The target is an ASCH domain-containing protein from the Patescibacteria group.

Target sequence: MKADISIGFASNLVPLILDGSKTLTYRIGDKYDFLQVGDEVDMRDSSNDKVFSKVKIVEKDYTIFKDLPTDKVGHEVYSSKEEQRATFEKYYGEVKDDDKILILGFTVIEKY

Starting minibinder sequence: NNLSPAEQAERAALQERLARQRRELLTLIRRLKEYMPNDPVARRLIREYKEQIKELRRELRATIYEVPPFADDDDV

All structures and binding outcomes described here are computational predictions, not measurements.

Problem: What does R30K, in the binder's first helix, do to the starting design?

Solution: Computed binding goes down. Binder Arg30 lies against target Tyr92 and hydrogen-bonds to the backbone of Tyr92 and Glu94, whereas the lysine variant cannot be placed reliably. Lysine keeps the positive charge, so arginine's broad, hydrogen-bonding guanidinium group may be what matters. The starting sequence remains the working design.

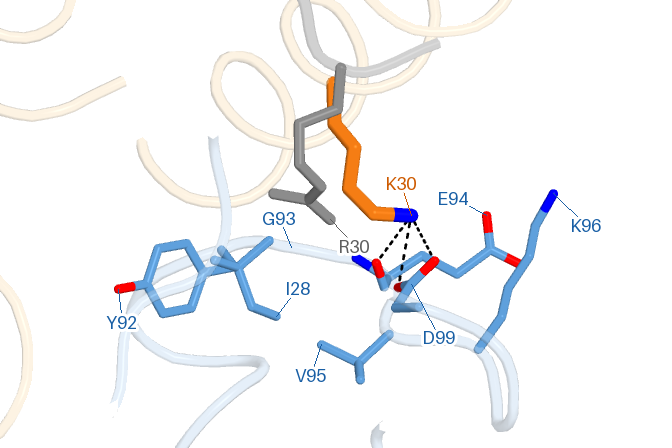
R30K, with the old side chain in gray, the new one in orange, and target residues including Tyr92, Glu94 and Asp99 in blue. Only one of the repeated predictions is pictured each time, with dashes for its possible hydrogen bonds; the discussion ignores those that don't recur across predictions.

Problem: How does Y35D, further along the same helix, fare?

Solution: The calculation disfavors it. Binder Tyr35 hydrogen-bonds to target Lys96. Aspartate could in principle pair with that lysine, but no dependable bound structure emerges, perhaps because it is too short. Tyrosine stays.

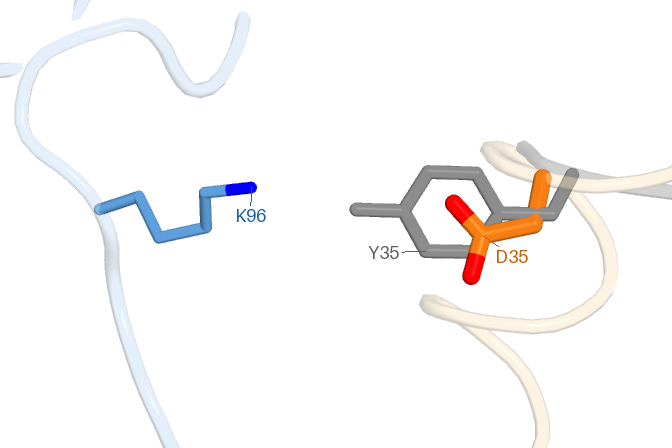
Y35D beside target Lys96.

Problem: What happens when the first helix takes R30I+R31Q?

Solution: The pair comes out behind and is dropped. Besides removing the backbone-binding group of binder Arg30, it replaces Arg31, which forms salt bridges with target Glu94 and Asp99. The variant's position is uncertain. Losing positive charge beside acidic residues is a plausible cost, though this trial cannot separate the mutations.

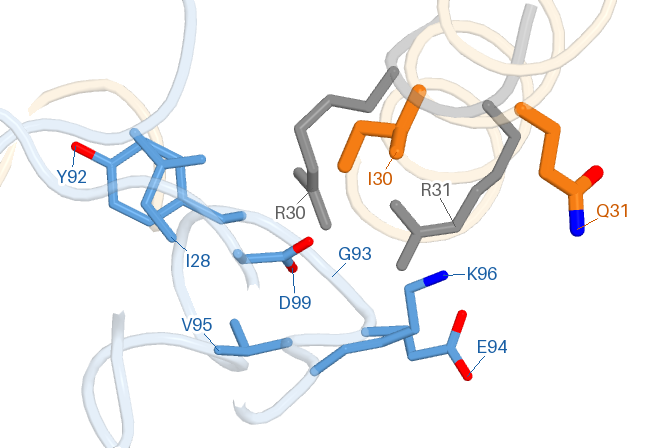
R30I+R31Q laid onto the earlier design's pose, near target Tyr92, Glu94, Lys96 and Asp99.

Problem: How does the prediction respond to R23Y, earlier in that helix?

Solution: Computed binding goes up, and R23Y enters the working design. Binder Arg23 rested against target Lys90 and Gly93. Tyrosine lies along Glu89, Gly93 and Glu94 and hydrogen-bonds to the Glu94 backbone. Its flat ring may suit the exposed backbone around a glycine.

The binder also shifts. Its Arg30 gains a salt bridge to target Asp99, its Thr27 settles against Glu94, and its Arg22 moves a hydrogen bond from the backbone of target Tyr91 to that of Lys90. Binder Lys33 gives up a salt bridge to target Asp30.

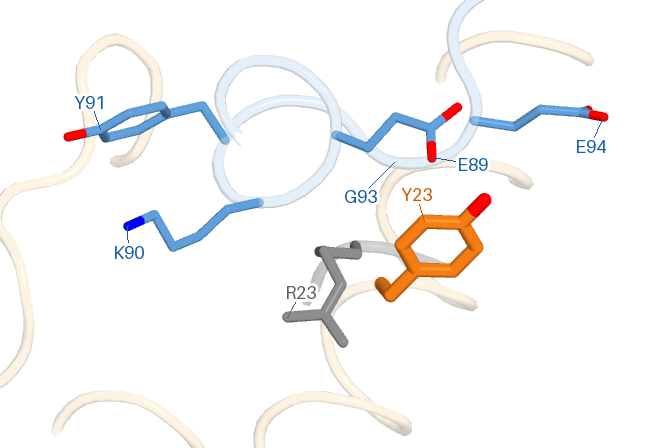
R23Y with target Glu89, Lys90, Gly93 and Glu94.

Problem: With Tyr23 in place, what is the effect of E34L, late in the first helix?

Solution: This mutation is disfavored by the calculation and is not kept. Binder Glu34 forms a salt bridge with target Lys96, which leucine cannot do, and the variant finds no convincing placement. A hydrocarbon side chain probably makes a poor partner for the lysine's charged tip.

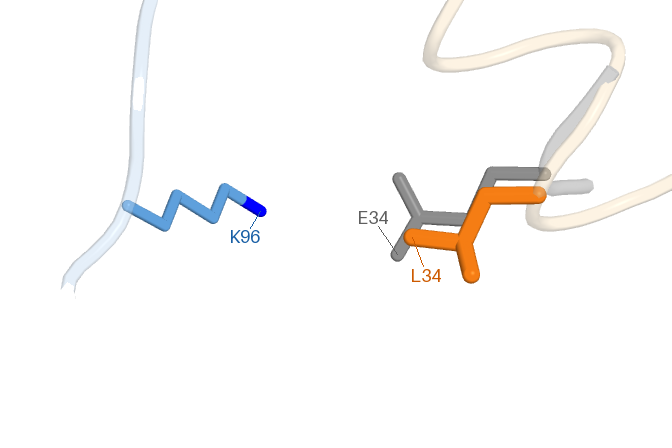
E34L next to target Lys96.

Problem: And R31L, one helical turn earlier?

Solution: It falls behind the working design in the prediction. Binder Arg31 now makes a salt bridge with target Glu94 and a hydrogen bond to its backbone, while lying against the like-charged Lys96. Leucine would relieve that repulsion, yet the modelled complex becomes unreliable, suggesting that the polar bonds are worth more. Arg31 is retained.

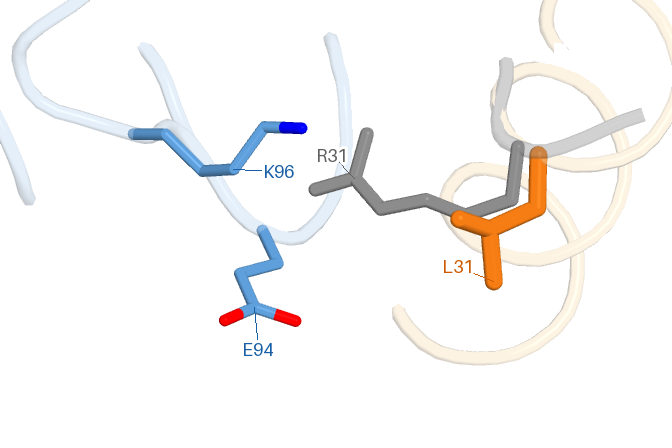
R31L with target Glu94 and Lys96.

Problem: Does L26T, a smaller and more polar side chain in the first helix, make a difference?

Solution: Computed binding is about the same, so the working design keeps leucine. Both residues touch target Tyr92. Threonine's methyl group may preserve enough nonpolar contact with the tyrosine.

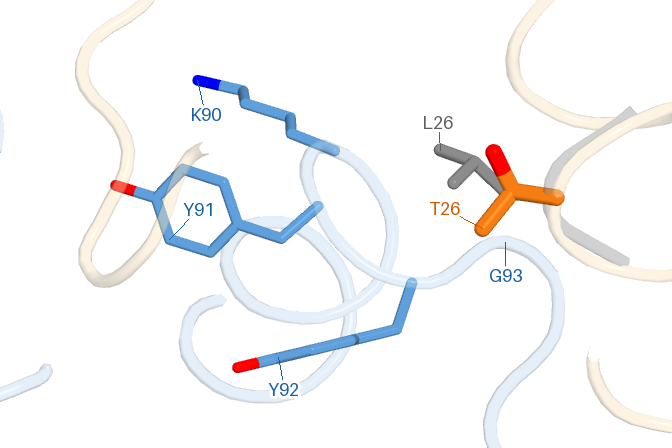
L26T beside the target stretch from Lys90 to Gly93.

Problem: What does R30K do now that the binder carries Tyr23?

Solution: It again comes out behind and is set aside. Lysine keeps the salt bridge to target Asp99 and the hydrogen bond to the Glu94 backbone. It loses arginine's bond to the Tyr92 backbone and its close fit with target Ile28 and Tyr92. As the binder shifts, its Arg31 loses the Glu94 backbone bond and its Pro69 leaves target Ala10. Charge appears to be only part of arginine's job.

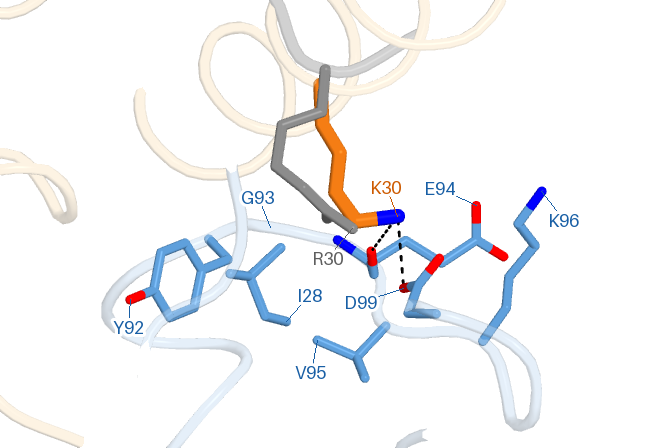
R30K among target Ile28, Tyr92, Glu94 and Asp99.

Problem: How does the charge reversal E34K, in the first helix, compare?

Solution: Computed binding drops, and glutamate stays. The salt bridge to target Lys96 disappears, and binder Lys34 finds no lasting partner. The binder moves, and its Arg31 loses contact with target Lys96 and its bond to the Glu94 backbone. As with leucine, the missing charge pair may explain the result, here possibly with added repulsion.

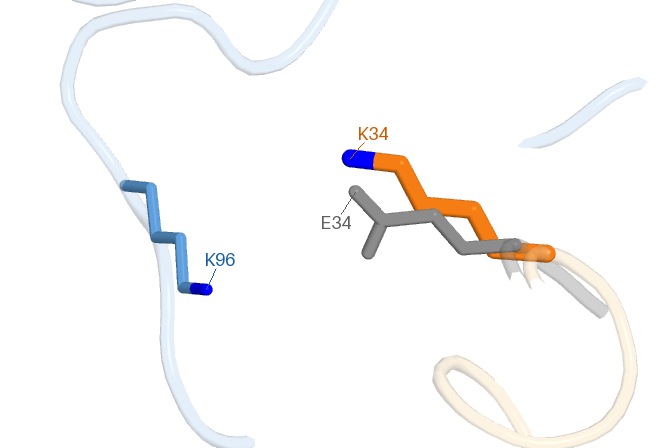
E34K near target Lys96.

Problem: What comes of R30Y+D75A, which changes both the first helix and the binder's C-terminal loop?

Solution: The calculation strongly disfavors the pair, and neither mutation is kept. Alanine removes a possible repulsion between binder Asp75 and target Asp30, but tyrosine cannot reproduce binder Arg30's salt bridge to target Asp99. No trustworthy arrangement is predicted, and this trial alone cannot divide the blame.

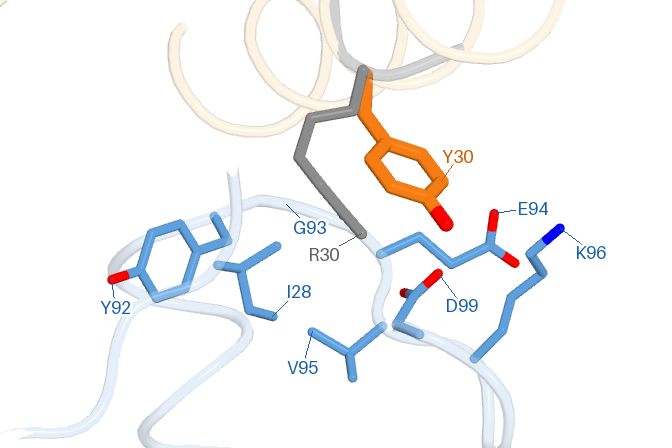
R30Y from the double variant, laid onto the earlier design's pose near target Ile28, Tyr92 and Asp99.

Problem: Where does R30N+F70M, another pairing of helix and loop mutations, land?

Solution: It lands behind in the prediction, leaving the working design unchanged. In place of arginine's network, the short, neutral Asn30 only grazes target Tyr92. Binder Phe70 had brushed target Ser46, and methionine holds no consistent contact. In the shifted complex, binder Asp73 gains a salt bridge to target Lys31 while binder Pro69 leaves Ala10. Losing Arg30 seems the likelier cause, but the effects are not isolated.

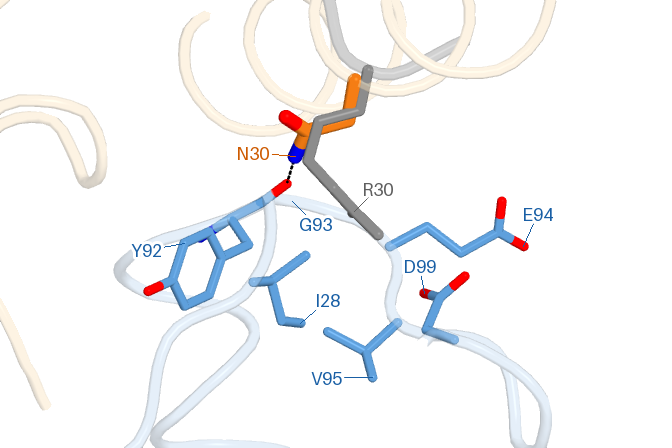
R30N with target Ile28, Tyr92, Glu94 and Asp99.

Problem: What about T27Y+D75A, again in the first helix and the loop?

Solution: Computed binding falls sharply, and both are discarded. Binder Thr27 sits against target Glu94 and hydrogen-bonds to its backbone, while binder Asp75 lies near target Asp30. The variant has no well-defined binding position. A bulky tyrosine may not fit where threonine approaches the backbone so closely, though D75A could contribute.

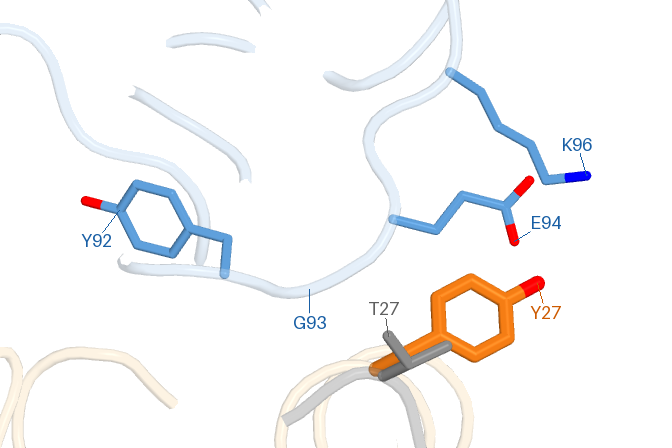
T27Y beside target Tyr92, Gly93, Glu94 and Lys96.

Problem: What does R30Y do by itself?

Solution: It comes out far behind, so the binder keeps Arg30. Arginine's bonds to target Tyr92, Glu94 and Asp99 give way to a complex that cannot be modelled with confidence. A rigid, uncharged ring seems ill suited to this site of backbone oxygens and a carboxylate. R30Y is thus enough for a large predicted loss, and the effect of D75A alone remains unknown.

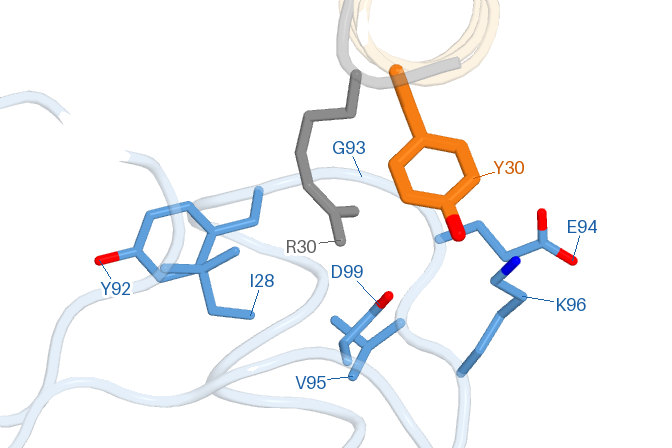
R30Y laid onto the earlier design's pose, with target Ile28, Tyr92, Glu94 and Asp99.

Problem: How does L26I, an exchange of isomers in the first helix, turn out?

Solution: It is favored by the calculation and joins the working design. Isoleucine meets target Tyr92, as leucine did. Elsewhere, binder Phe70 gains contact with target Arg27, and binder Asp73 forms a salt bridge with target Lys31. The local contacts do not explain the gain. Branching near the backbone is unlikely to be the whole reason, since threonine shares it and made little difference.

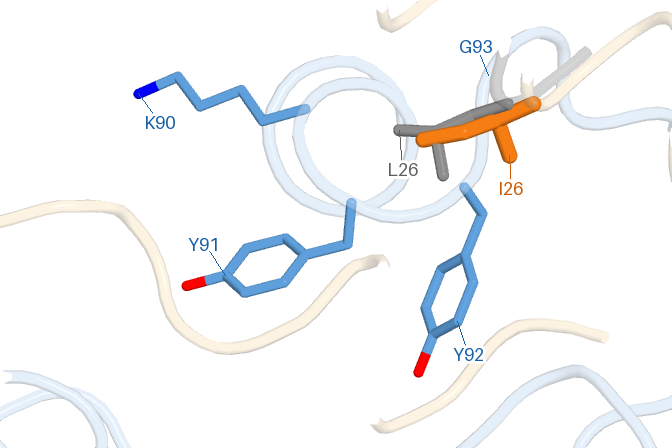
L26I with target Lys90, Tyr91, Tyr92 and Gly93.

Problem: What follows from F70Q in the binder's C-terminal loop?

Solution: The prediction is roughly level, and the mutation is not adopted. Binder Phe70 leans on target Arg27 and Tyr91, whereas glutamine makes no persistent contact. The phenyl ring's contacts apparently add little in this design.

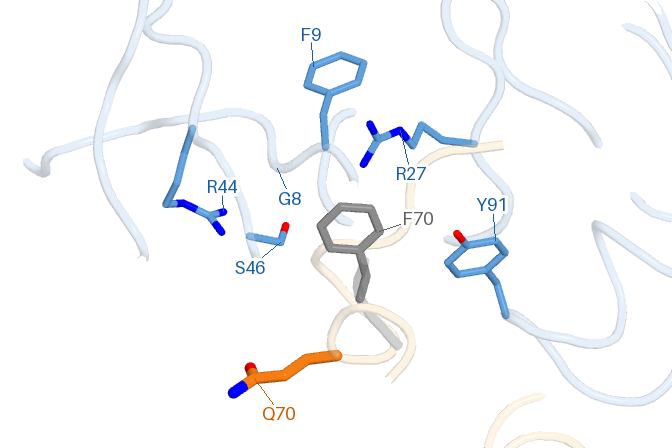
F70Q near target Phe9, Arg27, Ser46 and Tyr91.

Problem: How does F70I, a nonpolar option at the same position, do?

Solution: Computed binding again hardly moves, and Phe70 stays. Isoleucine does not maintain the contacts with target Arg27 and Tyr91, and binder Pro69 comes away from target Phe9 and Ala10. This tolerance suggests that this part of the loop is only loosely engaged.

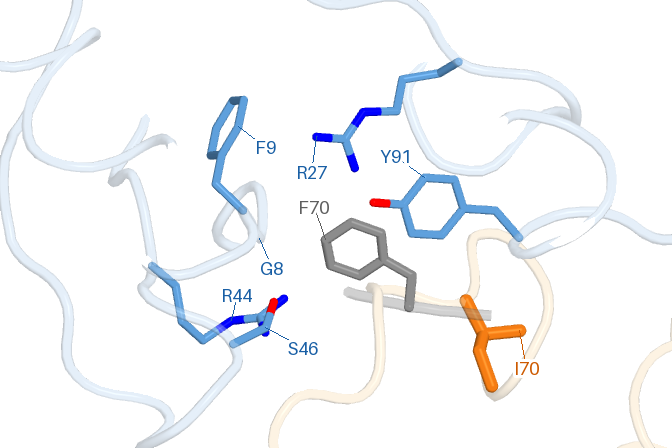
F70I near target Gly8, Phe9, Arg27 and Tyr91.

Problem: What happens when the loop takes F70W+D73W?

Solution: Computed binding goes up by a large margin, and both mutations are carried forward. Binder Trp70 lies against target Lys90 and Tyr91, where phenylalanine met Arg27 and Tyr91. Binder Asp73 had salt bridges to target Lys31 and Arg44. Trp73 instead nestles among target Gly8, Phe9, Arg27, Tyr91 and Tyr92, and hydrogen-bonds to Tyr92. A large indole ring plausibly suits this aromatic patch, although neither mutation can be credited separately.

Binder Arg22 and, in the second helix, Arg61 gain hydrogen bonds to the target backbone at Tyr91 and Ser47 respectively. Losses include the salt bridge from binder Glu34 to target Lys96 and the contacts of binder Pro68 with Tyr91 and Pro69 with Phe9.

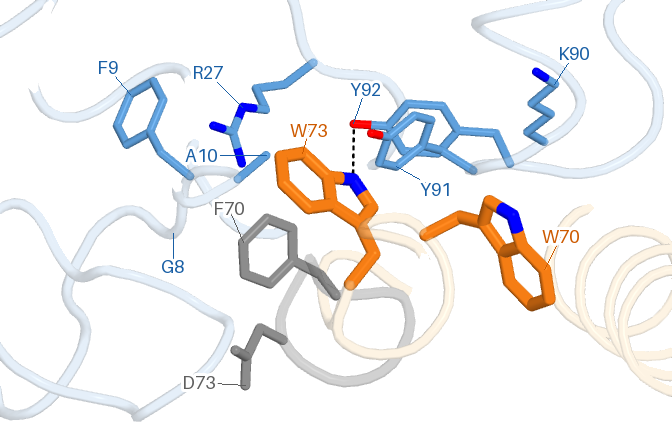
F70W+D73W, with the old binder laid onto the new pose, among target Phe9, Arg27, Lys90, Tyr91 and Tyr92.

The best design overall carries R23Y+L26I+F70W+D73W. It comes out far ahead of the start in the prediction, with a confidently modelled interface.

Final sequence: NNLSPAEQAERAALQERLARQRYELITLIRRLKEYMPNDPVARRLIREYKEQIKELRRELRATIYEVPPWADWDDV

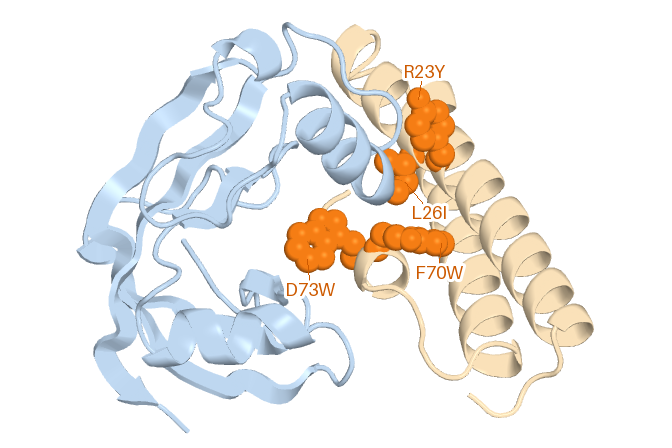
The whole final complex, with the target in pale blue, the binder in pale orange and the side chains that differ from the start as orange spheres.

Against this target, the predictions favor a helix that follows target residues Glu89 to Asp99 and hydrogen-bonds to their exposed backbone. Binder position 30 shows the clearest preference: arginine combines backbone bonds, a salt bridge to target Asp99 and contact with Ile28 and Tyr92. Every variant replacing it falls behind, even with lysine, and tyrosine does so by far. Around it, the favored binder residues are an aromatic Tyr23, a nonpolar Ile26, a positive Arg31 and a long, hydrogen-bonding Tyr35. Arg22 and the small Thr27 add backbone bonds, though neither is tested alone.

The calculation disfavors leucine at binder position 31, aspartate at 35, and leucine or lysine at 34, even though the final design does without Glu34's salt bridge. Bulk at position 27 is also suspect.

In the binder's loop, glutamine or isoleucine at position 70 changes little, while tryptophans at 70 and 73 together bring the largest predicted gain, covering the target surface around Phe9, Tyr91 and Tyr92. Beside them, binder Asp74 pairs with target Lys31 and Arg44, and binder Asp75 with target Arg27. The loop the predictions favor thus sets large aromatic rings on the aromatic patch, with acidic neighbors facing the nearby positive charges.